# Fitting a nanobody to a Pseudoalteromonas lysozyme inhibitor domain

A surface of strands and loops that mixes aromatic rings, aliphatic groups and charges poses a chemical problem: a binder must cover the nonpolar patches while compensating any polar group it takes out of water. Our target, a C-type lysozyme inhibitor domain-containing protein from Pseudoalteromonas, presents such a site.

Target sequence: MRVLVYFLLVGLIACSNNYQVSTINYKNLTKSQTFTLTSTCGDKVIAIKIEGYGNSTGSSVIHLMLNGEAYKSETLDGEFRFKWSGDWYSEKAIIRYIANSDSITNLTLSYRMECV

Starting nanobody (VHH): QVQLVESGGGLVQAGGSLRLSCAASGFTFSDYNMAWFRRAPGKEREFVAAILAEGDPTFYTDSVKGRFTISRDHAKNTVSLQMNSLRPEDTAVYYCAAKNPSLWGLEGLAYWGQGTRVTVSA

Predicted structure:
């Protein structure tokens, strides 16, 4: 009787893995950089949700890029938290961090994509 | 109230061109993301192209990049898909869709046209 309960619990856990959040930590950013977020669910992406949080000693900027241009932007100053969510039809999302002179930034990006 | 009406499908030889159009009514056109999806015989519906409401940025599936161009006309409430260098693999029913950008993922794909058939002969 006890073995059947464990099998049911394992089955339920396996069914929930399709929408996993990926978390990336960037410590002591002092230079402008580009980060690539790759799909968490396969190749037919239709949406993305990004949350960023951390702290910065100066007013640096972060962009979600689309077709080589800034699409969404946030200023990172002091303790910060931002959320971007919406339609996204690519397996990759390019994030560009633009350092301010002498800024030091600790950034955590958590993101999830939805695929069909 | 909401209507999406596709037109411009037909039969074309490989290498040819077609322009699909989707007339939209019953919602504030400029607030919605617009997209084209297609369903080939025996396959699941797949994404082709999208144009987003804010700033009109575009996305394309890899197999159509450089050949297809999505555009929208705010004065006529239409979204178009210019399809150049057509291949037999582009044969499908093409659907116009409207996505509420305030809703997550598939929840916002609330409005679909009835589709227009494109057949590309070898």
């Amino acid at each position: 009787m006890r073995v059947l309960v464990y099998f049911l619990l394992v089955g339920l856990i396996a069914c929930s893995n399709n929408y996993q959040v990926s978390t990336i930590n960037y410590k002591n950013l002092t230079k402008s950089q580009t980060f690539t977020l790759t799909s968490t669910c396969g190749d037919k992406v239709i949406a993305i949700k990004i949350e960023g949080y951390g702290n910065s000693t100066g007013s640096s900027v972060i962009h979600l890029m689309l077709n080589g241009e800034a699409y969404k932007s946030e200023t990172l100053d002091g303790e910060f938290r931002f959320k971007w969510s919406g339609d996204w039809y690519s397996e990759k999302a390019i994030i560009r961090y633009i350092a301010n002179s002498d800024s030091i930034t600790n950034l955590t990006l958590s993101y999830r994509m939805e695929c069909v | 109230q909401v209507q999406l009406v596709e037109s411009g499908g037909g039969l074309v030889q490989a290498g040819g061109s077609l322009r699909l159009s989707c007339a939209a009514s019953g919602f504030t056109f400029s607030d919605y993301n617009m997209a084209w999806f297609r369903r080939a015989p025996g396959k699941e519906r797949e994404f082709v192209a999208a144009i987003l409401a804010e700033g009109d940025p575009t996305f394309y599936t890899d197999s159509v990049k450089g050949r297809f161009t999505i555009s929208r006309d705010h004065a006529k409430n239409t979204v178009s898909l210019q399809m150049n260098s057509l291949r037999p693999e582009d044969t499908a029913v093409y659907y116009c869709a409207a996505k509420n950008p305030s809703l997550w993922g598939l929840e916002g794909l609330a409005y679909w046209g009835q589709g227009t058939r494109v057949t590309v002969s070898a």

All structures and outcomes here are computed, and none has been confirmed by experiment. Numbering runs sequentially along each chain, without an antibody scheme. Every substitution is in the binder, and each mutant is compared with the parent sequence, meaning the best design so far.

At the start, the binder's CDR2 lies against target Leu66, Asn67, Tyr71, Trp88 and Tyr89. Binder Asn33 and Lys99 engage target Asp87, while Trp104 and Leu106 of CDR3 reach the neighbouring strands.

## 1. p.Phe59Tyr

With p.Phe59Tyr in CDR2, the nanobody is predicted to bind far more weakly. Phe59 nestles against target Leu66, Trp88 and Tyr89, whereas the mutant cannot be placed reliably. The added hydroxyl may be hard to accommodate among these largely nonpolar groups.

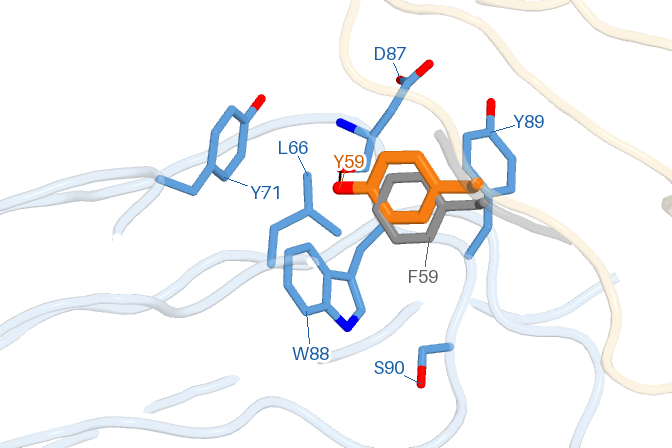
The p.Phe59Tyr site, with the old side chain gray, the new one orange, and target residues including Leu66, Trp88 and Tyr89 blue. The close-ups each come from a single predicted structure, whose polar contacts are dashed; the discussion ignores those that don't recur across predictions.

## 2. p.Phe59Leu

The substitution p.Phe59Leu is predicted to diminish binding greatly, and it too leaves no dependable binding geometry. Leucine is hydrophobic but has no flat ring to set against target Trp88 and Tyr89, so hydrophobicity alone seems insufficient.

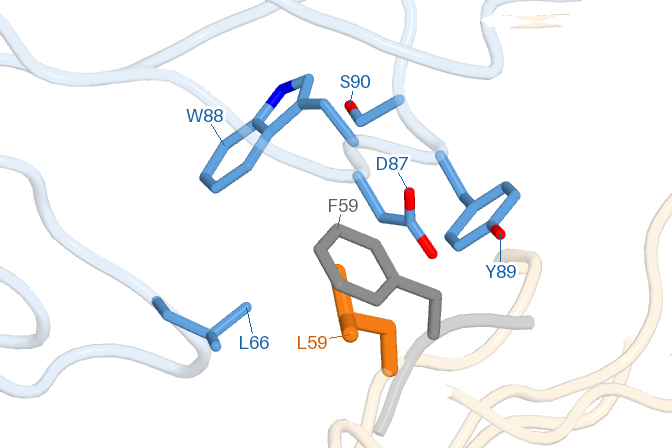
The p.Phe59Leu site beside target Leu66, Trp88 and Tyr89.

## 3. p.Leu109Tyr

In CDR3, p.Leu109Tyr gives a better predicted binder, which becomes the parent sequence. Leu109 has no lasting contact with the target, while tyrosine both touches target Tyr89 and hydrogen-bonds to it. A salt bridge also appears between binder Glu54 and target Lys72, so the benefit may be partly indirect.

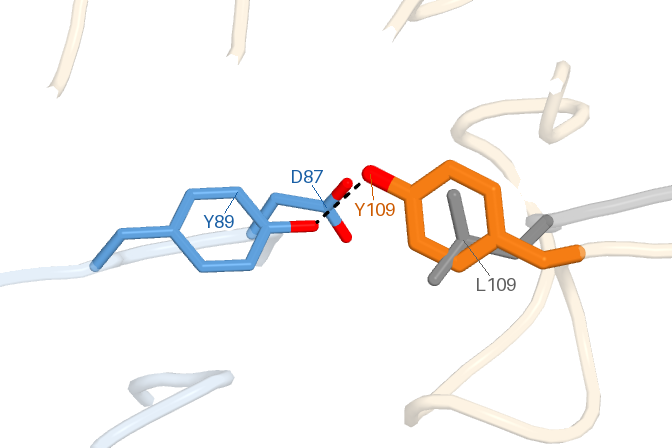
The substitution p.Leu109Tyr with target Asp87 and Tyr89.

## 4. p.Trp104Asp

The CDR3 mutant p.Trp104Asp is a poorer predicted binder. Tryptophan spreads over target Ala47, Ile48, Lys49, Arg112 and Glu114, hydrogen-bonding to the last. Aspartate holds no steady contact, despite the lysine and arginine in this patch, and is probably too small and polar to replace the indole.

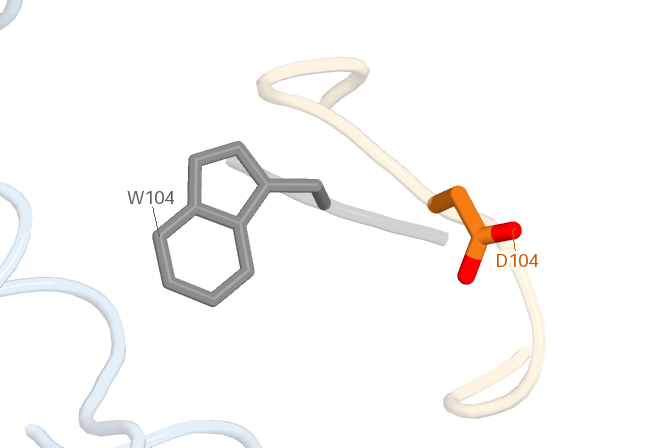
The p.Trp104Asp site, with the old binder superimposed on the new pose.

## 5. p.Phe59Ser

Predicted binding falls steeply with p.Phe59Ser. In the current parent sequence, the phenyl ring meets target Leu66, Trp88, Tyr89 and Ser90; with serine, the arrangement of the complex is uncertain. A small polar side chain presumably leaves this nonpolar patch unfilled.

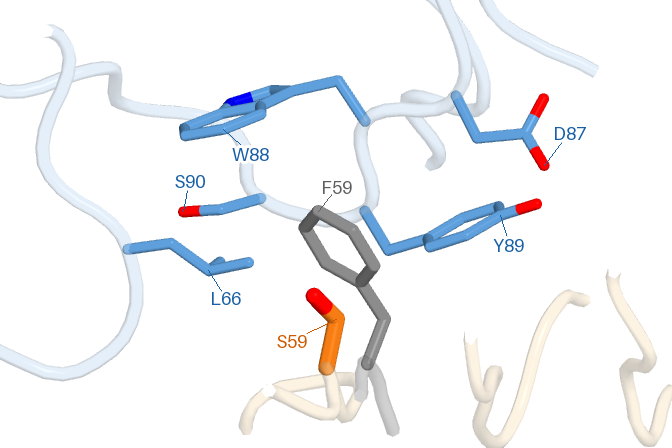
The substitution p.Phe59Ser with target Leu66, Trp88, Tyr89 and Ser90.

## 6. p.Trp104Leu

The p.Trp104Leu mutant is predicted to bind more weakly. Leucine still reaches target Ala47 and Lys49 and adds Gly86, but gives up Ile48, Arg112 and Glu114, including the hydrogen bond. Together with the aspartate result, this suggests that the patch suits a broad ring.

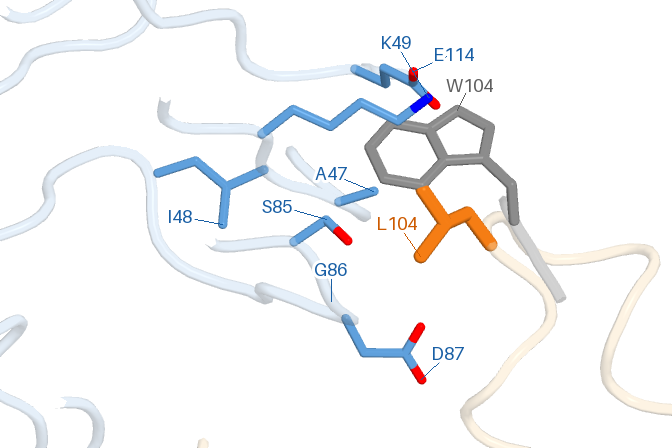
The p.Trp104Leu site with target Ala47, Lys49, Gly86 and Glu114.

## 7. p.Leu52Phe

In CDR2, p.Leu52Phe makes a much poorer predicted binder. Leucine rests against target Asp87, and phenylalanine extends this contact to Tyr71 and Tyr89, but the bridge from binder Glu54 to target Lys72 disappears. The bulkier ring may displace the loop: touching more of the target need not mean fitting better.

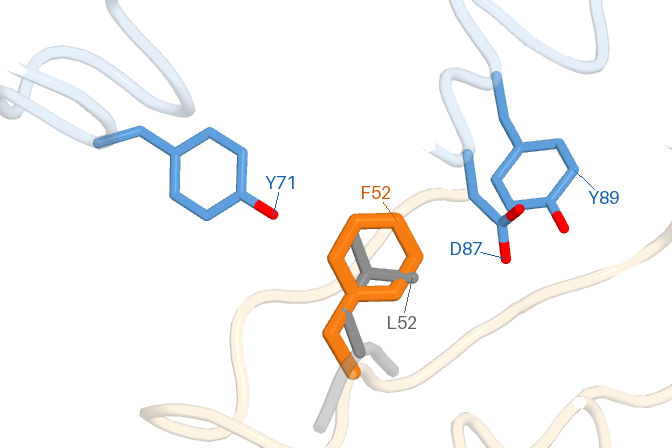
The substitution p.Leu52Phe beside target Tyr71, Asp87 and Tyr89.

## 8. p.Tyr109Thr

The substitution p.Tyr109Thr is predicted to boost binding and is carried forward. Threonine gives up tyrosine's interactions with target Tyr89 and makes no stable contact itself. Elsewhere, binder Leu52 gains target Tyr71, and binder Trp104 gains Ser85 and Gly86 while losing its hydrogen bond to Glu114. Binder Leu106 leaves target Val116.

Direct contact from position 109 thus appears dispensable. Both tyrosine and threonine are more polar than the original leucine and may act by changing how CDR3 settles.

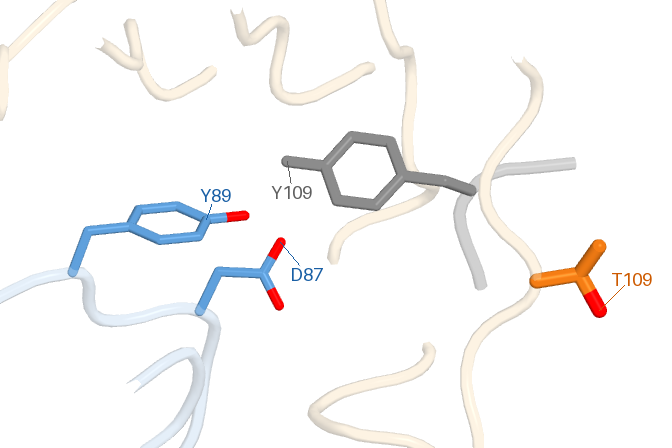
The p.Tyr109Thr site with target Asp87 and Tyr89.

## 9. p.Asn33Phe

Far weaker binding is predicted for p.Asn33Phe in CDR1. Asparagine hydrogen-bonds to target Asp87, whereas the mutant finds no trustworthy placement. A phenyl ring cannot supply that bond and may crowd the carboxylate.

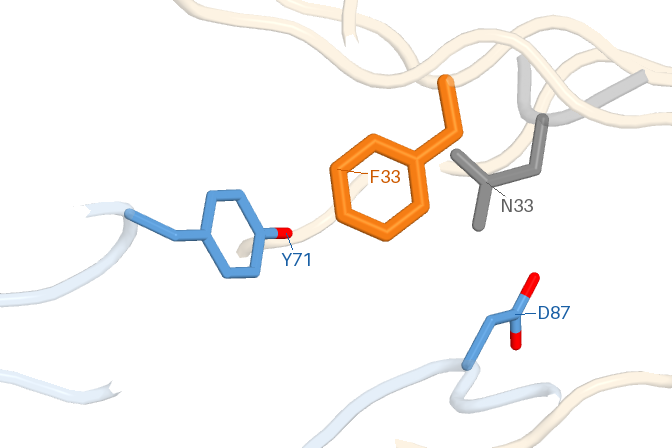
The substitution p.Asn33Phe with target Tyr71 and Asp87.

## 10. p.Asn100Asp

In CDR3, p.Asn100Asp leaves predicted binding essentially unchanged, so the parent sequence stands. Neither residue engages the target persistently, which may explain why the added charge matters little.

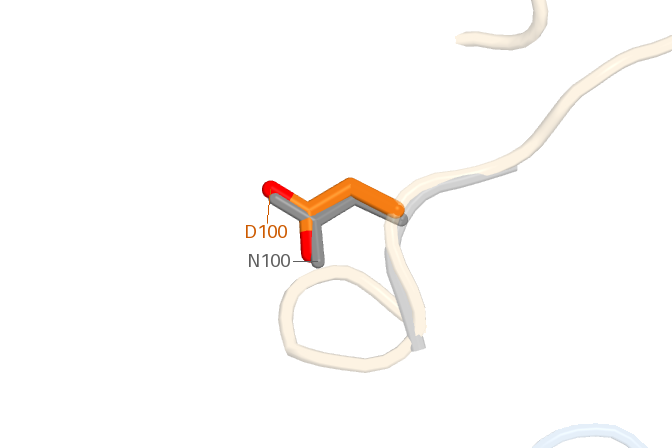
A close view of p.Asn100Asp.

## 11. p.Pro57Val

The CDR2 substitution p.Pro57Val is predicted to diminish binding sharply. Both residues contact target Leu66 and Tyr71, so their immediate partners do not explain the drop. Binder Phe59 does lose target Ser90, hinting that proline's constrained backbone helps position the loop.

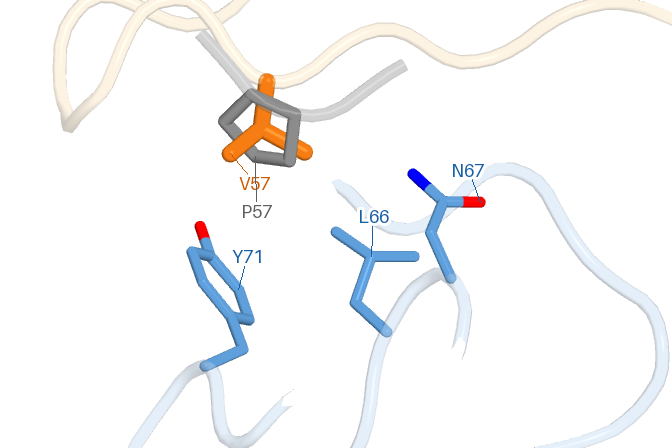
The p.Pro57Val site beside target Leu66, Asn67 and Tyr71.

## 12. p.Leu52Thr

With p.Leu52Thr, the design is a far poorer predicted binder. Leucine now lies against target Tyr71, a contact that the shorter, more polar threonine fails to keep. Binder Glu54 also loses its bridge to target Lys72, and binder Phe59 parts from Ser90, suggesting a disturbance across CDR2.

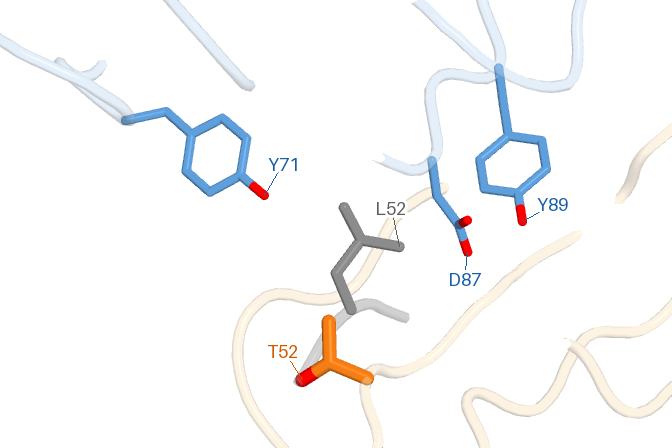
The substitution p.Leu52Thr with target Tyr71, Asp87 and Tyr89.

## 13. p.Leu52Val

The p.Leu52Val mutant is predicted to bind much more weakly. It suffers the same losses as the threonine mutant, and binder Lys99 no longer packs against target Asp87. Since valine is nonpolar, polarity alone cannot be the explanation. With larger and smaller replacements all disfavoured, leucine's particular length and shape seem to matter.

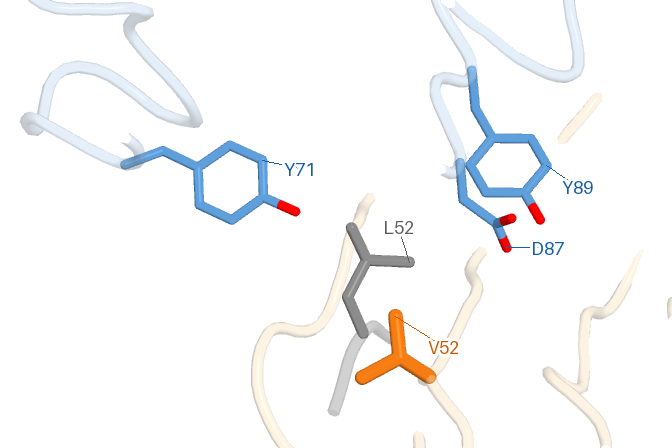
The p.Leu52Val site with target Tyr71, Asp87 and Tyr89.

## 14. p.Phe59Leu

Repeated in the parent sequence carrying Thr109, p.Phe59Leu again gives a far poorer predicted binder. Phenylalanine's fit against target Leu66, Trp88, Tyr89 and Ser90 gives way to an ill-defined complex. The change in CDR3 apparently does not relax the preference for this ring.

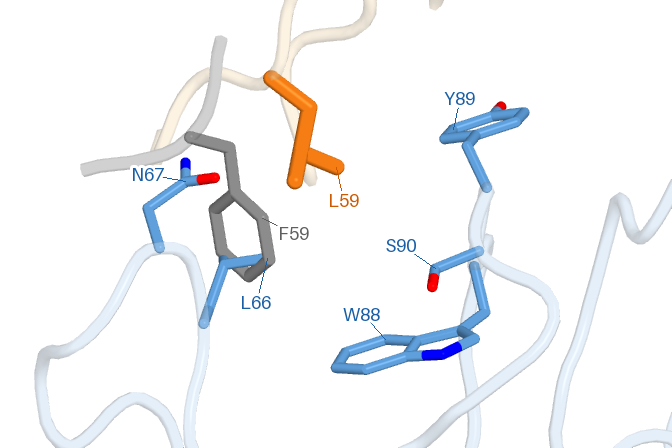
The substitution p.Phe59Leu with target Leu66, Asn67, Trp88, Tyr89 and Ser90.

## 15. p.Thr58Trp

The CDR2 mutant p.Thr58Trp is predicted to bind more tightly and becomes the parent sequence. The backbone hydrogen bond to target Asn67 survives, and tryptophan adds packing against that residue, plausibly through its broad, flat face. Farther away, binder Trp104 gains a hydrogen bond to target Ser85, and binder Leu106 packs against Glu114; these may contribute too.

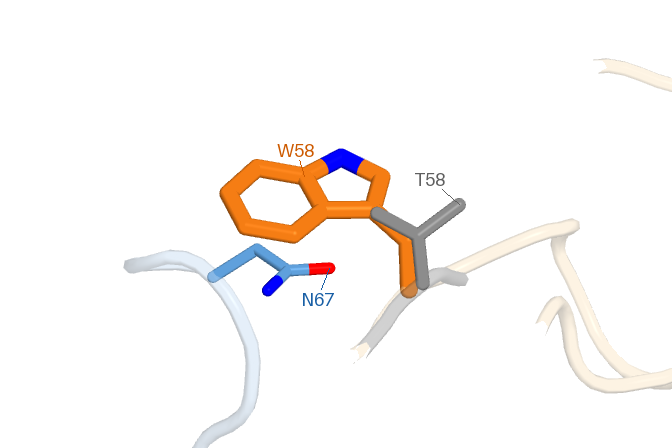
The p.Thr58Trp site beside target Asn67.

## 16. p.Trp58His

The substitution p.Trp58His is predicted to diminish binding greatly. Histidine keeps the backbone bond to target Asn67 but loses the packing, and binder Leu52 separates from target Tyr71. Because threonine, tryptophan and histidine all make that bond, tryptophan's advantage probably lies in its larger surface.

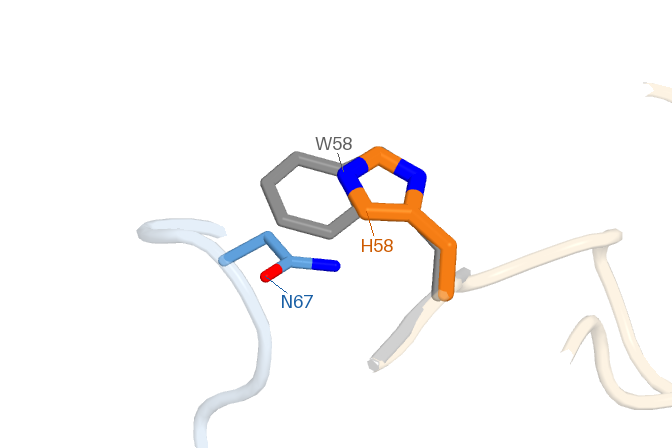
The substitution p.Trp58His with target Asn67.

## 17. p.Leu106Ile

In CDR3, p.Leu106Ile gives a comparable predicted binder and is not carried forward. Isoleucine preserves the backbone hydrogen bond to target Glu114 but loses leucine's packing against Asn18, Ile46 and Glu114. Those side-chain contacts seem to contribute little.

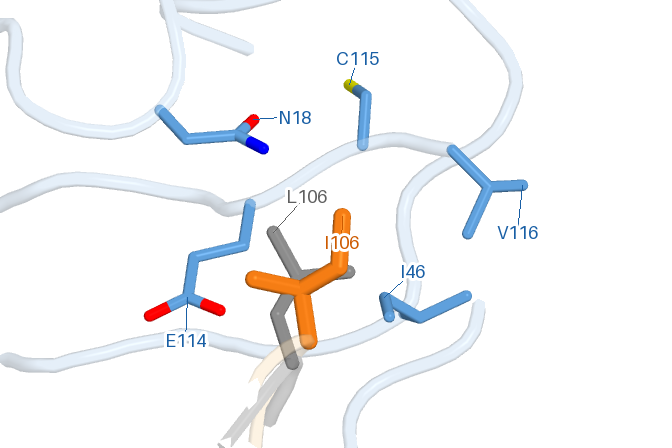
The p.Leu106Ile site with target Asn18, Ile46 and Glu114.

## The final design and the target's preferences

The best design overall is mutant 15, which is predicted to bind far more tightly than the starting nanobody. It carries p.Thr58Trp and p.Leu109Thr, the latter reached by way of tyrosine.

Final sequence: QVQLVESGGGLVQAGGSLRLSCAASGFTFSDYNMAWFRRAPGKEREFVAAILAEGDPWFYTDSVKGRFTISRDHAKNTVSLQMNSLRPEDTAVYYCAAKNPSLWGLEGTAYWGQGTRVTVSA

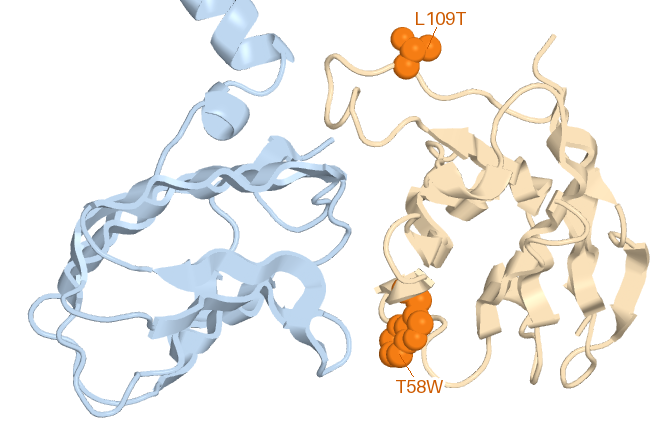
The whole final complex, with the target pale blue, the binder pale orange, and side chains that differ from the start as orange spheres.

The predictions favour a closely fitted, largely nonpolar CDR2: a phenyl ring at binder position 59 against target Leu66, Trp88 and Tyr89, leucine at 52 against Tyr71, proline at 57, and a broad indole at 58 against Asn67. In CDR3 they favour another tryptophan, at 104, spanning target Ala47, Lys49 and Ser85 to Asp87.

Polar partners complete the interface. Binder Asn33 and Lys99 meet target Asp87, and binder Glu54 pairs with target Lys72, although of these only Asn33 is tested by substitution. At binder position 109, threonine is preferred even without direct contact, while positions 100 and 106 tolerate the conservative changes tried.

On these predictions, avoid shrinking or hydroxylating the ring at 59, resizing Leu52, exchanging Pro57 for valine, replacing either interface tryptophan with something smaller, or putting a bulky nonpolar group in place of the hydrogen-bond donor at 33.